The binder covered a patch of an HTH hxlR-type domain-containing protein from unclassified Devosia, made up of neighboring helix, strand and loop residues. It was a nanobody, numbered here sequentially along the chain, as is the target. Nothing was assayed: all structures and effects on binding were model predictions.

Target: MDTGEAIAVARRRVKQVREDEPLRPLAERCPIRGVLDKLGDKWSMLVILELAGGECRFSELRRRIPDISQKMLTQTLRILQRDGLVGRTVHPSVPPAVSYDLTVMGKSLLTPFGALVAWADEHHPAVVTAREAFDTEQG

Starting nanobody: QVQLVESGGGLVQAGGSLRLSCAASGSTRRILNMGWYRQAPGKQRELVAAIDVVGIAIYADSVKGRFTLSRDNAKNTVYLQMNSLKPEDTAVYYCNVNIGNNYWGQGTQVTVSS

The predicted pose of the binder on its target:
């Protein structure tokens, strides 16, 4: 599927609403909006990025994301596990150890995310320049 | 809870083939993916191959083109066909099933002699 066709499909799906589930939030009924919520959620994407490097213990994730609270990390892992992006392992040790990793579906998200990051990295100077030009003319 | 039964390991000469199988039973309706990891002595456990419910499979770069993962949904069983085996493939192979929590098999030894 070429880029133009993919965009056309995405535009149609963003407009689609499942009428048989009107009481559920739109993000739960619309796949594209659900994905955009994850991409816009700082904590979810940071956790996914850290797990791209391999499985991590809860304490390792805390150290690698120093500004996340324990409550927020717990909630983020639960949401990601609920959506099938993260798996949890209890290791049979004394004391028992728990680790987290990306599922196959979670890993598959890294490809499109990496493309977006590459775009942002490449265009950031132009974005800053455009912002500065706009602000100068408005000011 | 999910229980796993692994089979198919053993000793084989370089260039040979083995077929691993792993059958899952119990709470299988929630399976997100199934697959195989391996661990060689002194190394960390690494992904070999895994397949999700829609049939997307991922493979470690070191096994692409030589190993093929397939799934029998009716039996909740995955098979790893390992062709063109190398001594570097020597490891304990662990079945993995993910239902939100990861479940692991006991492991089966694969030894590839030169």
């Amino acid at each position: 599927m070429d880029t133009g066709e993919a965009i056309a499909v995405a535009r149609r799906r963003v407009k689609q609403v499942r009428e048989d589930e009107p009481l559920r939030p739109l993000a739960e009924r619309c796949p594209i909006r659900g994905v955009l919520d994850k991409l816009g959620d700082k904590w979810s994407m940071l956790v996914i990025l850290e797990l791209a490097g391999g499985e991590c213990r809860f304490s390792e994730l805390r150290r690698r994301i120093p500004d996340i609270s324990q409550k927020m990390l717990t909630q983020t892992l639960r949401i990601l596990q609920r959506d099938g992006l993260v798996g949890r392992t209890v290791h049979p040790s004394v004391p028992p150890a728990v680790s987290y990793d990306l599922t196959v579906m979670g890993k598959s998200l890294l490809t499109p995310f990496g493309a977006l990051v590459a775009w942002a990295d490449e265009h950031h100077p132009a974005v800053v320049t455009a912002r500065e030009a706009f602000d100068t003319e408005q000011g | 809870q999910v229980q796993l039964v692994e089979s198919g390991g053993g000793l084989v000469q370089a260039g040979g083939s083995l077929r691993l199988s792993c059958a899952a039973s119990g709470s299988t309706r929630r399976i997100l993916n199934m697959g195989w990891y391996r661990q060689a002595p002194g190394k960390q456990r690494e992904l070999v191959a895994a397949i999700d419910v829609v049939g997307i499979a991922i493979y470690a770069d070191s096994v692409k083109g030589r190993f093929t993962l397939s799934r029998d949904n009716a039996k909740n069983t995955v098979y790893l066909q390992m062709n063109s085996l190398k001594p570097e493939d020597t490891a304990v192979y662990y079945c993995n099933v993910n239902i939100g929590n990861n479940y692991w098999g006991q492991g089966t030894q694969v030894t590839v002699s030169s």

At the start, the binder's CDR1 and CDR2 gathered around the target's helical Val104, while CDR3 hydrogen bonded to the target's Gln81 and to strand residues Arg88, Thr89 and Asp101. Each variant was built on and compared with the reference, the best design so far.

## Variant 1: N98V+N101D

In CDR3, Asn98 grazed the target's Gly87 and Thr103, and Asn101 hydrogen bonded to its Gln81. According to the structural model, the pair decreased binding. No reliable pose emerged, so neither mutation could be singled out.

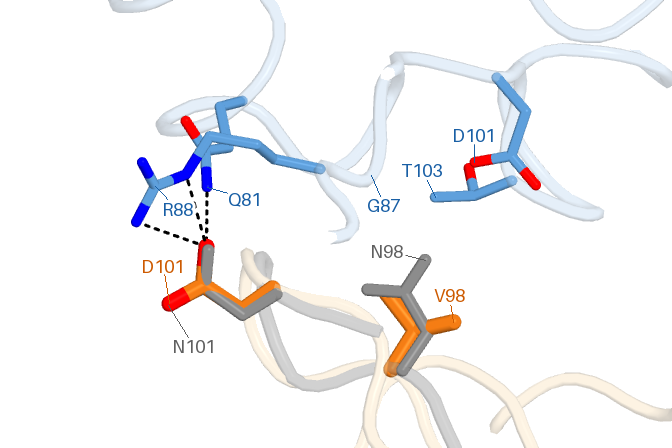
N98V+N101D with target Gln81, Gly87, Arg88, Asp101 and Thr103; old side chains are gray, new ones orange and target residues blue. Dashes in these pictures mark polar contacts in a single prediction; some don't hold up in repeat predictions, and the text doesn't count them.

## Variant 2: I58S+G100S

Ile58 in CDR2 rested against the target's Val104, and the Gly100 backbone in CDR3 hydrogen bonded to target Gln81 and Arg88. Carrying both serines, the binder was predicted to attach less firmly. Its placement was uncertain; losing a nonpolar contact or glycine's backbone freedom could have contributed.

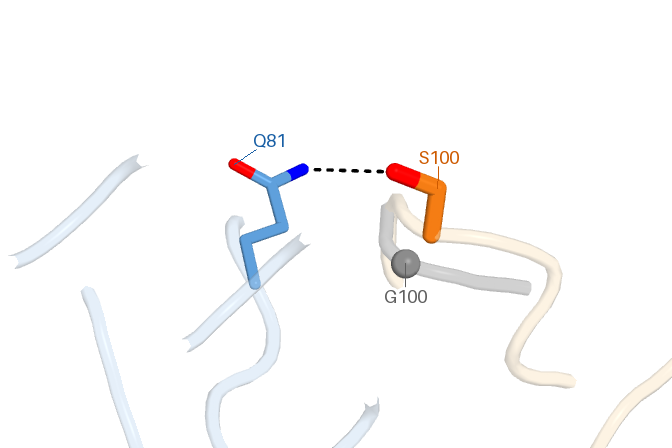
G100S with target Gln81.

## Variant 3: I51E+I56Q

Both CDR2 isoleucines only brushed the target's Val104. Under these mutations, predicted affinity went down. The model found no convincing pose, and such marginal contacts did little to explain the loss.

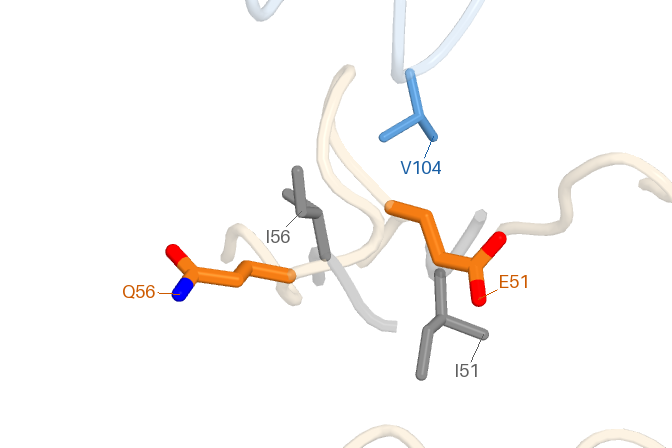
I51E+I56Q, laid onto the earlier design's pose, with target Val104.

## Variant 4: N102R

Asn102 in CDR3 paired backbones with the target's Arg88 and hydrogen bonded to its Thr89 and Asp101. Given arginine, modelled binding dropped. No trustworthy pose remained, suggesting that this version of the binder depended on the asparagine's hydrogen bonds.

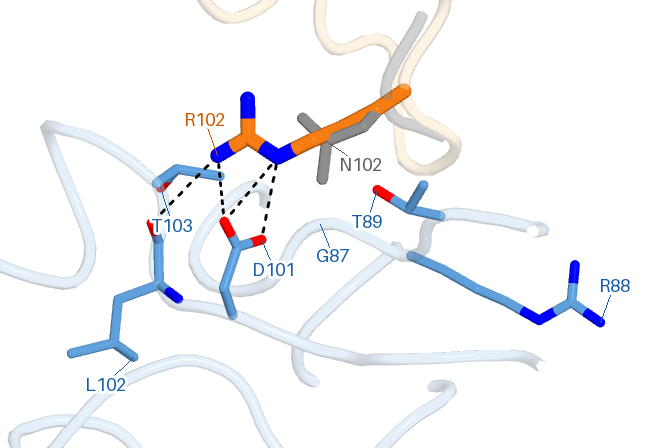
N102R with target Gly87, Arg88, Thr89, Asp101, Leu102 and Thr103.

## Variant 5: N33G+N102M

Asn33 in CDR1 lay against the target's Val104 and hydrogen bonded to its backbone, while Asn102 bonded to the target strands. The computed interface became weaker, with no dependable pose. Both mutations removed polar side chains from contact sites, so either might have mattered.

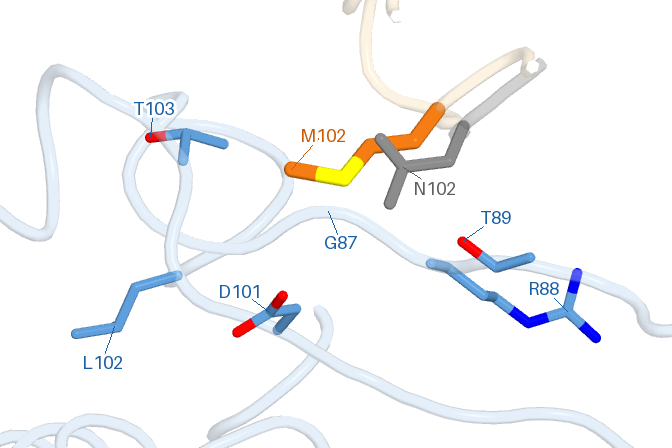
N102M with target Gly87, Arg88, Thr89, Asp101, Leu102 and Thr103.

## Variant 6: I58V+N102Q

Ile58 contacted the target's Val104, and Asn102 its Arg88, Thr89 and Asp101. The model indicated that these conservative mutations decreased binding. The pose was unresolved, though glutamine's extra methylene may have put its amide out of position.

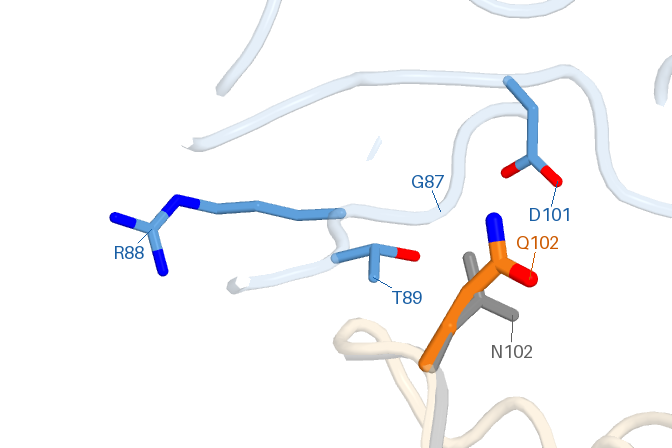
N102Q, laid onto the earlier design's pose, with target Gly87, Arg88, Thr89 and Asp101.

## Variant 7: D52I+G100Y

Asp52 in CDR2 sat against the target's Val104, and Gly100 made backbone bonds to its Gln81 and Arg88. With this pair, the binder was expected to attach less firmly. It could not be placed with confidence. A bulky ring may have disturbed CDR3, but that mutation was not isolated.

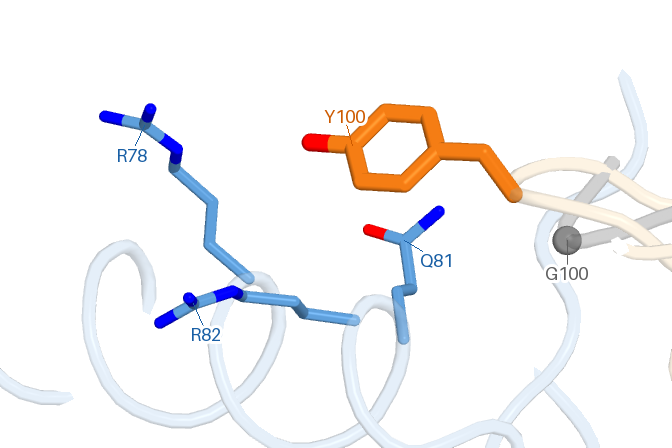
G100Y with target Arg78, Gln81 and Arg82.

## Variant 8: G100A+N102P

Gly100 and Asn102 both paired with the backbone of the target's Arg88. Predicted affinity went down, and no clear pose survived. Proline lacks a backbone NH and restricts loop geometry, so it plausibly suited this pairing poorly, although alanine could also have interfered.

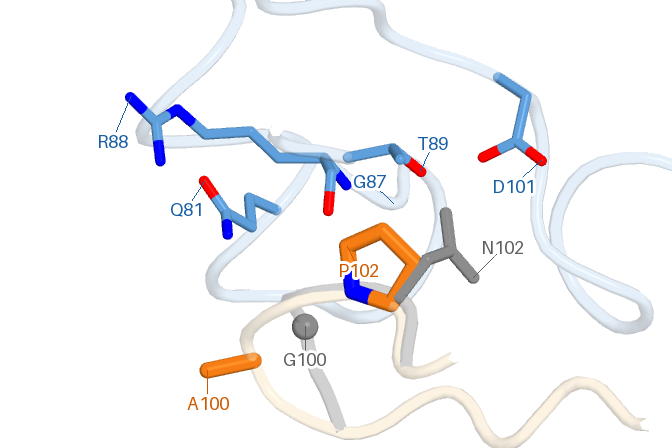
G100A+N102P, laid onto the earlier design's pose, with target Gln81, Gly87, Arg88, Thr89 and Asp101.

## Variant 9: N33E+D52L

Asn33 and Asp52 both touched the target's Val104, with Asn33 also bonding to its backbone. Given these mutations, computed binding rose, and this variant became the reference.

Glu33 lay against target Thr103 and Val104 and hydrogen bonded to the backbones of Val104 and Met105. Leu52 met the same valine, joined by the binder's Leu47 and Ala50. The binder's Asn102 gained contact with target Gly87, while its Leu32 eased away from target Gly84. A carboxylate suits exposed backbone NH groups near a helix start, and leucine suits valine better than aspartate does, so both mutations may have helped.

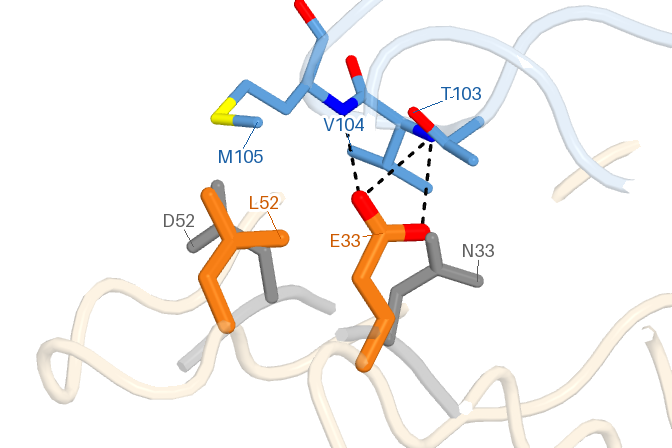
N33E+D52L with target Thr103, Val104 and Met105.

## Variant 10: V54N

Val54 in CDR2 had no lasting contact with the target. Under V54N, the predicted interface became stronger, and the mutation was kept. Asn54 made no steady contact either, and the binder's Ala50 left target Val104, so the contacts did not explain the gain.

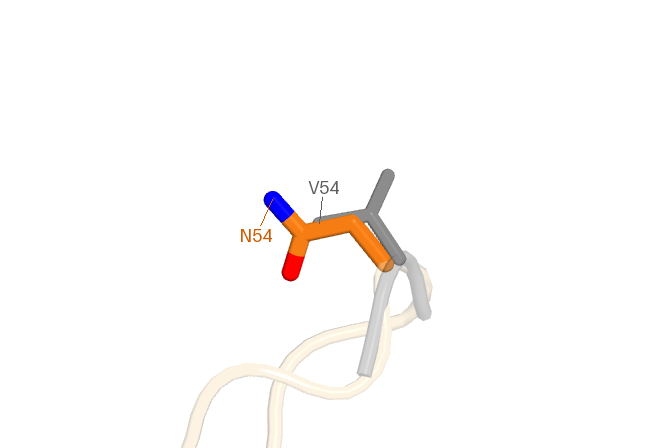
V54N, with no target residue close enough to be drawn.

## Variant 11: L32N+N101D

Leu32 in CDR1 skimmed the target's Gly84, and Asn101 hydrogen bonded to its Gln81. According to the model, the pair increased binding, and both were carried forward.

Asn32 remained marginal, but the binder's Asp101 formed a salt bridge with target Arg88, and its Ala50 returned to target Val104. Charge pairing was the likeliest explanation. N101D had also been in the unsuccessful variant 1, so its value apparently depended on the accompanying residues.

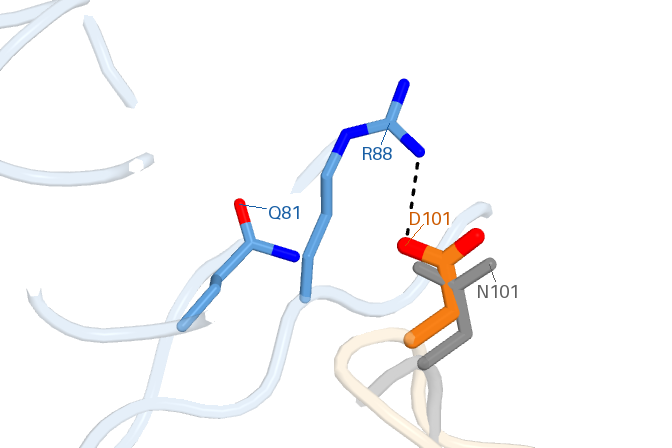
N101D with target Gln81 and Arg88.

## Variant 12: D101L+N102S

The binder's Asp101 formed the salt bridge to target Arg88, and its Asn102 bonded to target Arg88, Thr89 and Asp101. Carrying these mutations, the binder was predicted to attach far less firmly.

Leu101 merely leaned on the arginine. Ser102 kept the backbone pairing and contact with target Gly87, but lost the bonds to target Thr89 and Asp101. Backbone pairing apparently could not make up for the missing side-chain interactions.

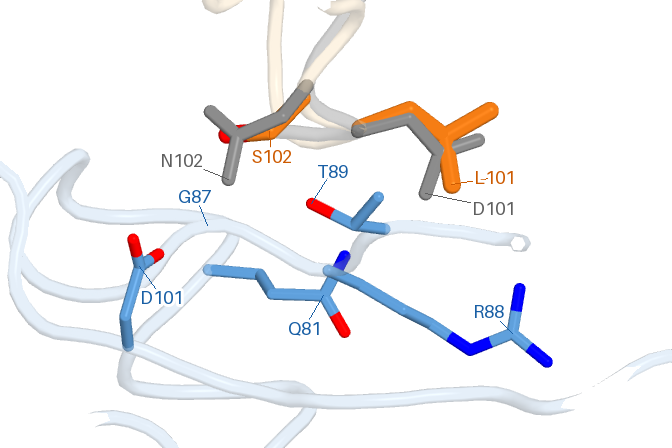
D101L+N102S with target Gln81, Gly87, Arg88, Thr89 and Asp101.

## Variant 13: E33N+A57I

Glu33 engaged the target's Thr103, Val104 and Met105, whereas Ala57 in CDR2 had no stable contact. Modelled affinity went down sharply. Asn33 only grazed target Thr103, and Ile57 made no steady contact. The lost backbone hydrogen bonds were the probable cause, though this pair could not establish that.

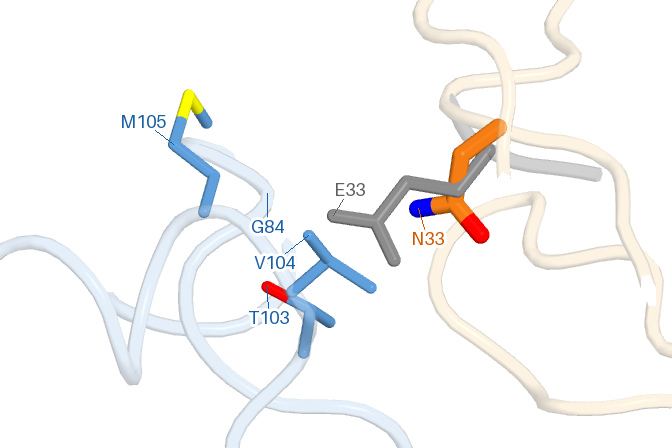
E33N with target Gly84, Thr103, Val104 and Met105.

## Variant 14: N98Y+N102L

Asn98 lightly touched the target's Val86, Gly87 and Thr103, while Asn102 bonded to its Arg88, Thr89 and Asp101. Given this pair, predicted binding dropped.

Tyr98 bonded to the backbone of target Gln81 and rested on Gly84 and Thr103, and the binder's Tyr37 bonded to target Lys107. However, Leu102 kept only the backbone pairing and Gly87 contact, and the binder's Gly100 lost its hydrogen bonds. The new contacts seemingly did not repay those losses.

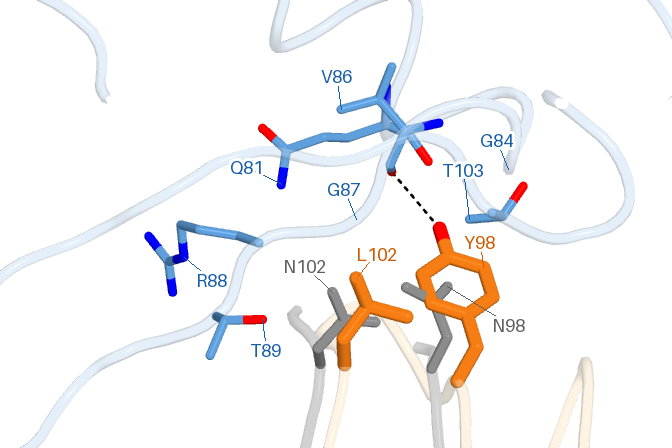
N98Y+N102L with target Gln81, Gly84, Val86, Gly87, Arg88, Thr89 and Thr103.

## Variant 15: I58A+N102R

Ile58 touched the target's Val104, and Asn102 bonded to its Arg88, Thr89 and Asp101. Under these mutations, the computed interface became stronger, giving a new reference.

Ala58 still reached the valine. Arg102 gave up target Thr89 but kept the backbone pairing, formed a salt bridge with target Asp101 and bonded to the backbone of target Leu102. This may have outweighed the loss of the binder's Glu33 bond to target Met105 and its Ala50 contact with Val104. N102R alone had fared worse in variant 4, so arginine probably needed Ala58 or the mutations kept since then.

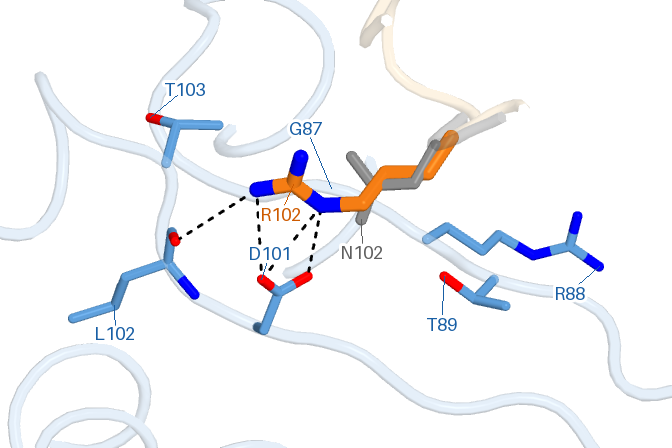
N102R with target Gly87, Arg88, Thr89, Asp101, Leu102 and Thr103.

## Variant 16: E33N

Glu33 lay against the target's Thr103 and Val104 and bonded to the latter's backbone. The model indicated that this reversion greatly decreased binding, leaving no reliable pose. As a single mutation, it showed how much this reference relied on glutamate, probably for its reach and charge.

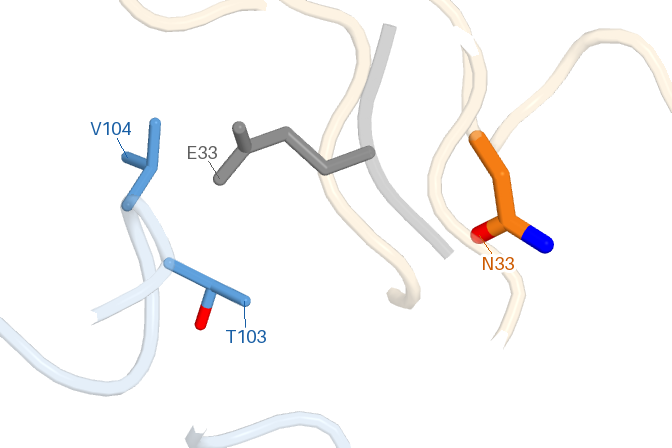
E33N with target Thr103 and Val104.

## Variant 17: G100K+D101Y

Gly100 made backbone bonds to the target's Gln81 and Arg88, and the binder's Asp101 paired with that arginine's charge. With both replaced, the binder was expected to attach less firmly.

Lys100 kept only the Gln81 bond, Tyr101 simply rested on target Arg88, and the binder's Glu33 lost contact with target Thr103. The looser hold on the arginine probably accounted for the decline.

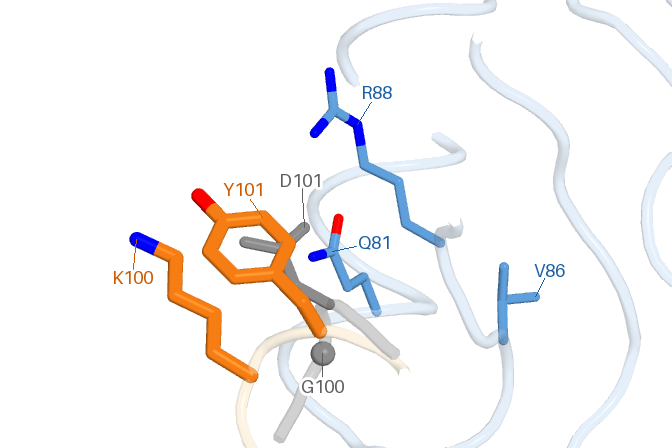
G100K+D101Y with target Gln81, Val86 and Arg88.

## What this target wanted

Variant 15 was the best design, carrying L32N+N33E+D52L+V54N+I58A+N101D+N102R. It had a confidently modelled interface and far better predicted binding than the start.

Final nanobody: QVQLVESGGGLVQAGGSLRLSCAASGSTRRINEMGWYRQAPGKQRELVAAILVNGIAAYADSVKGRFTLSRDNAKNTVYLQMNSLKPEDTAVYYCNVNIGDRYWGQGTQVTVSS

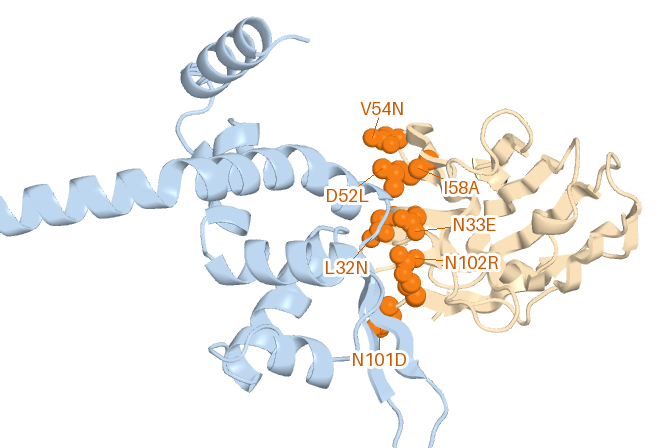
The whole final complex, with the target pale blue, the binder pale orange and side chains that differ from the start as orange spheres.

Around the target's Val104, the predictions favored glutamate at binder position 33 to bond with the backbone, and nonpolar neighbors such as Leu52 and Ala58. Only the glutamate's contribution was tested alone.

Along the target strands, they favored the binder's Gly100 and position 102 pairing with the Arg88 backbone, with framework Trp104 bonding to target Thr89. Once the other mutations were present, complementary charges did best: aspartate at binder position 101 facing target Arg88, and arginine at 102 facing target Asp101.

The predictions argued against returning binder position 33 to asparagine, trading the polar CDR3 contacts for nonpolar ones, or replacing Gly100, although that glycine was only ever mutated alongside another residue.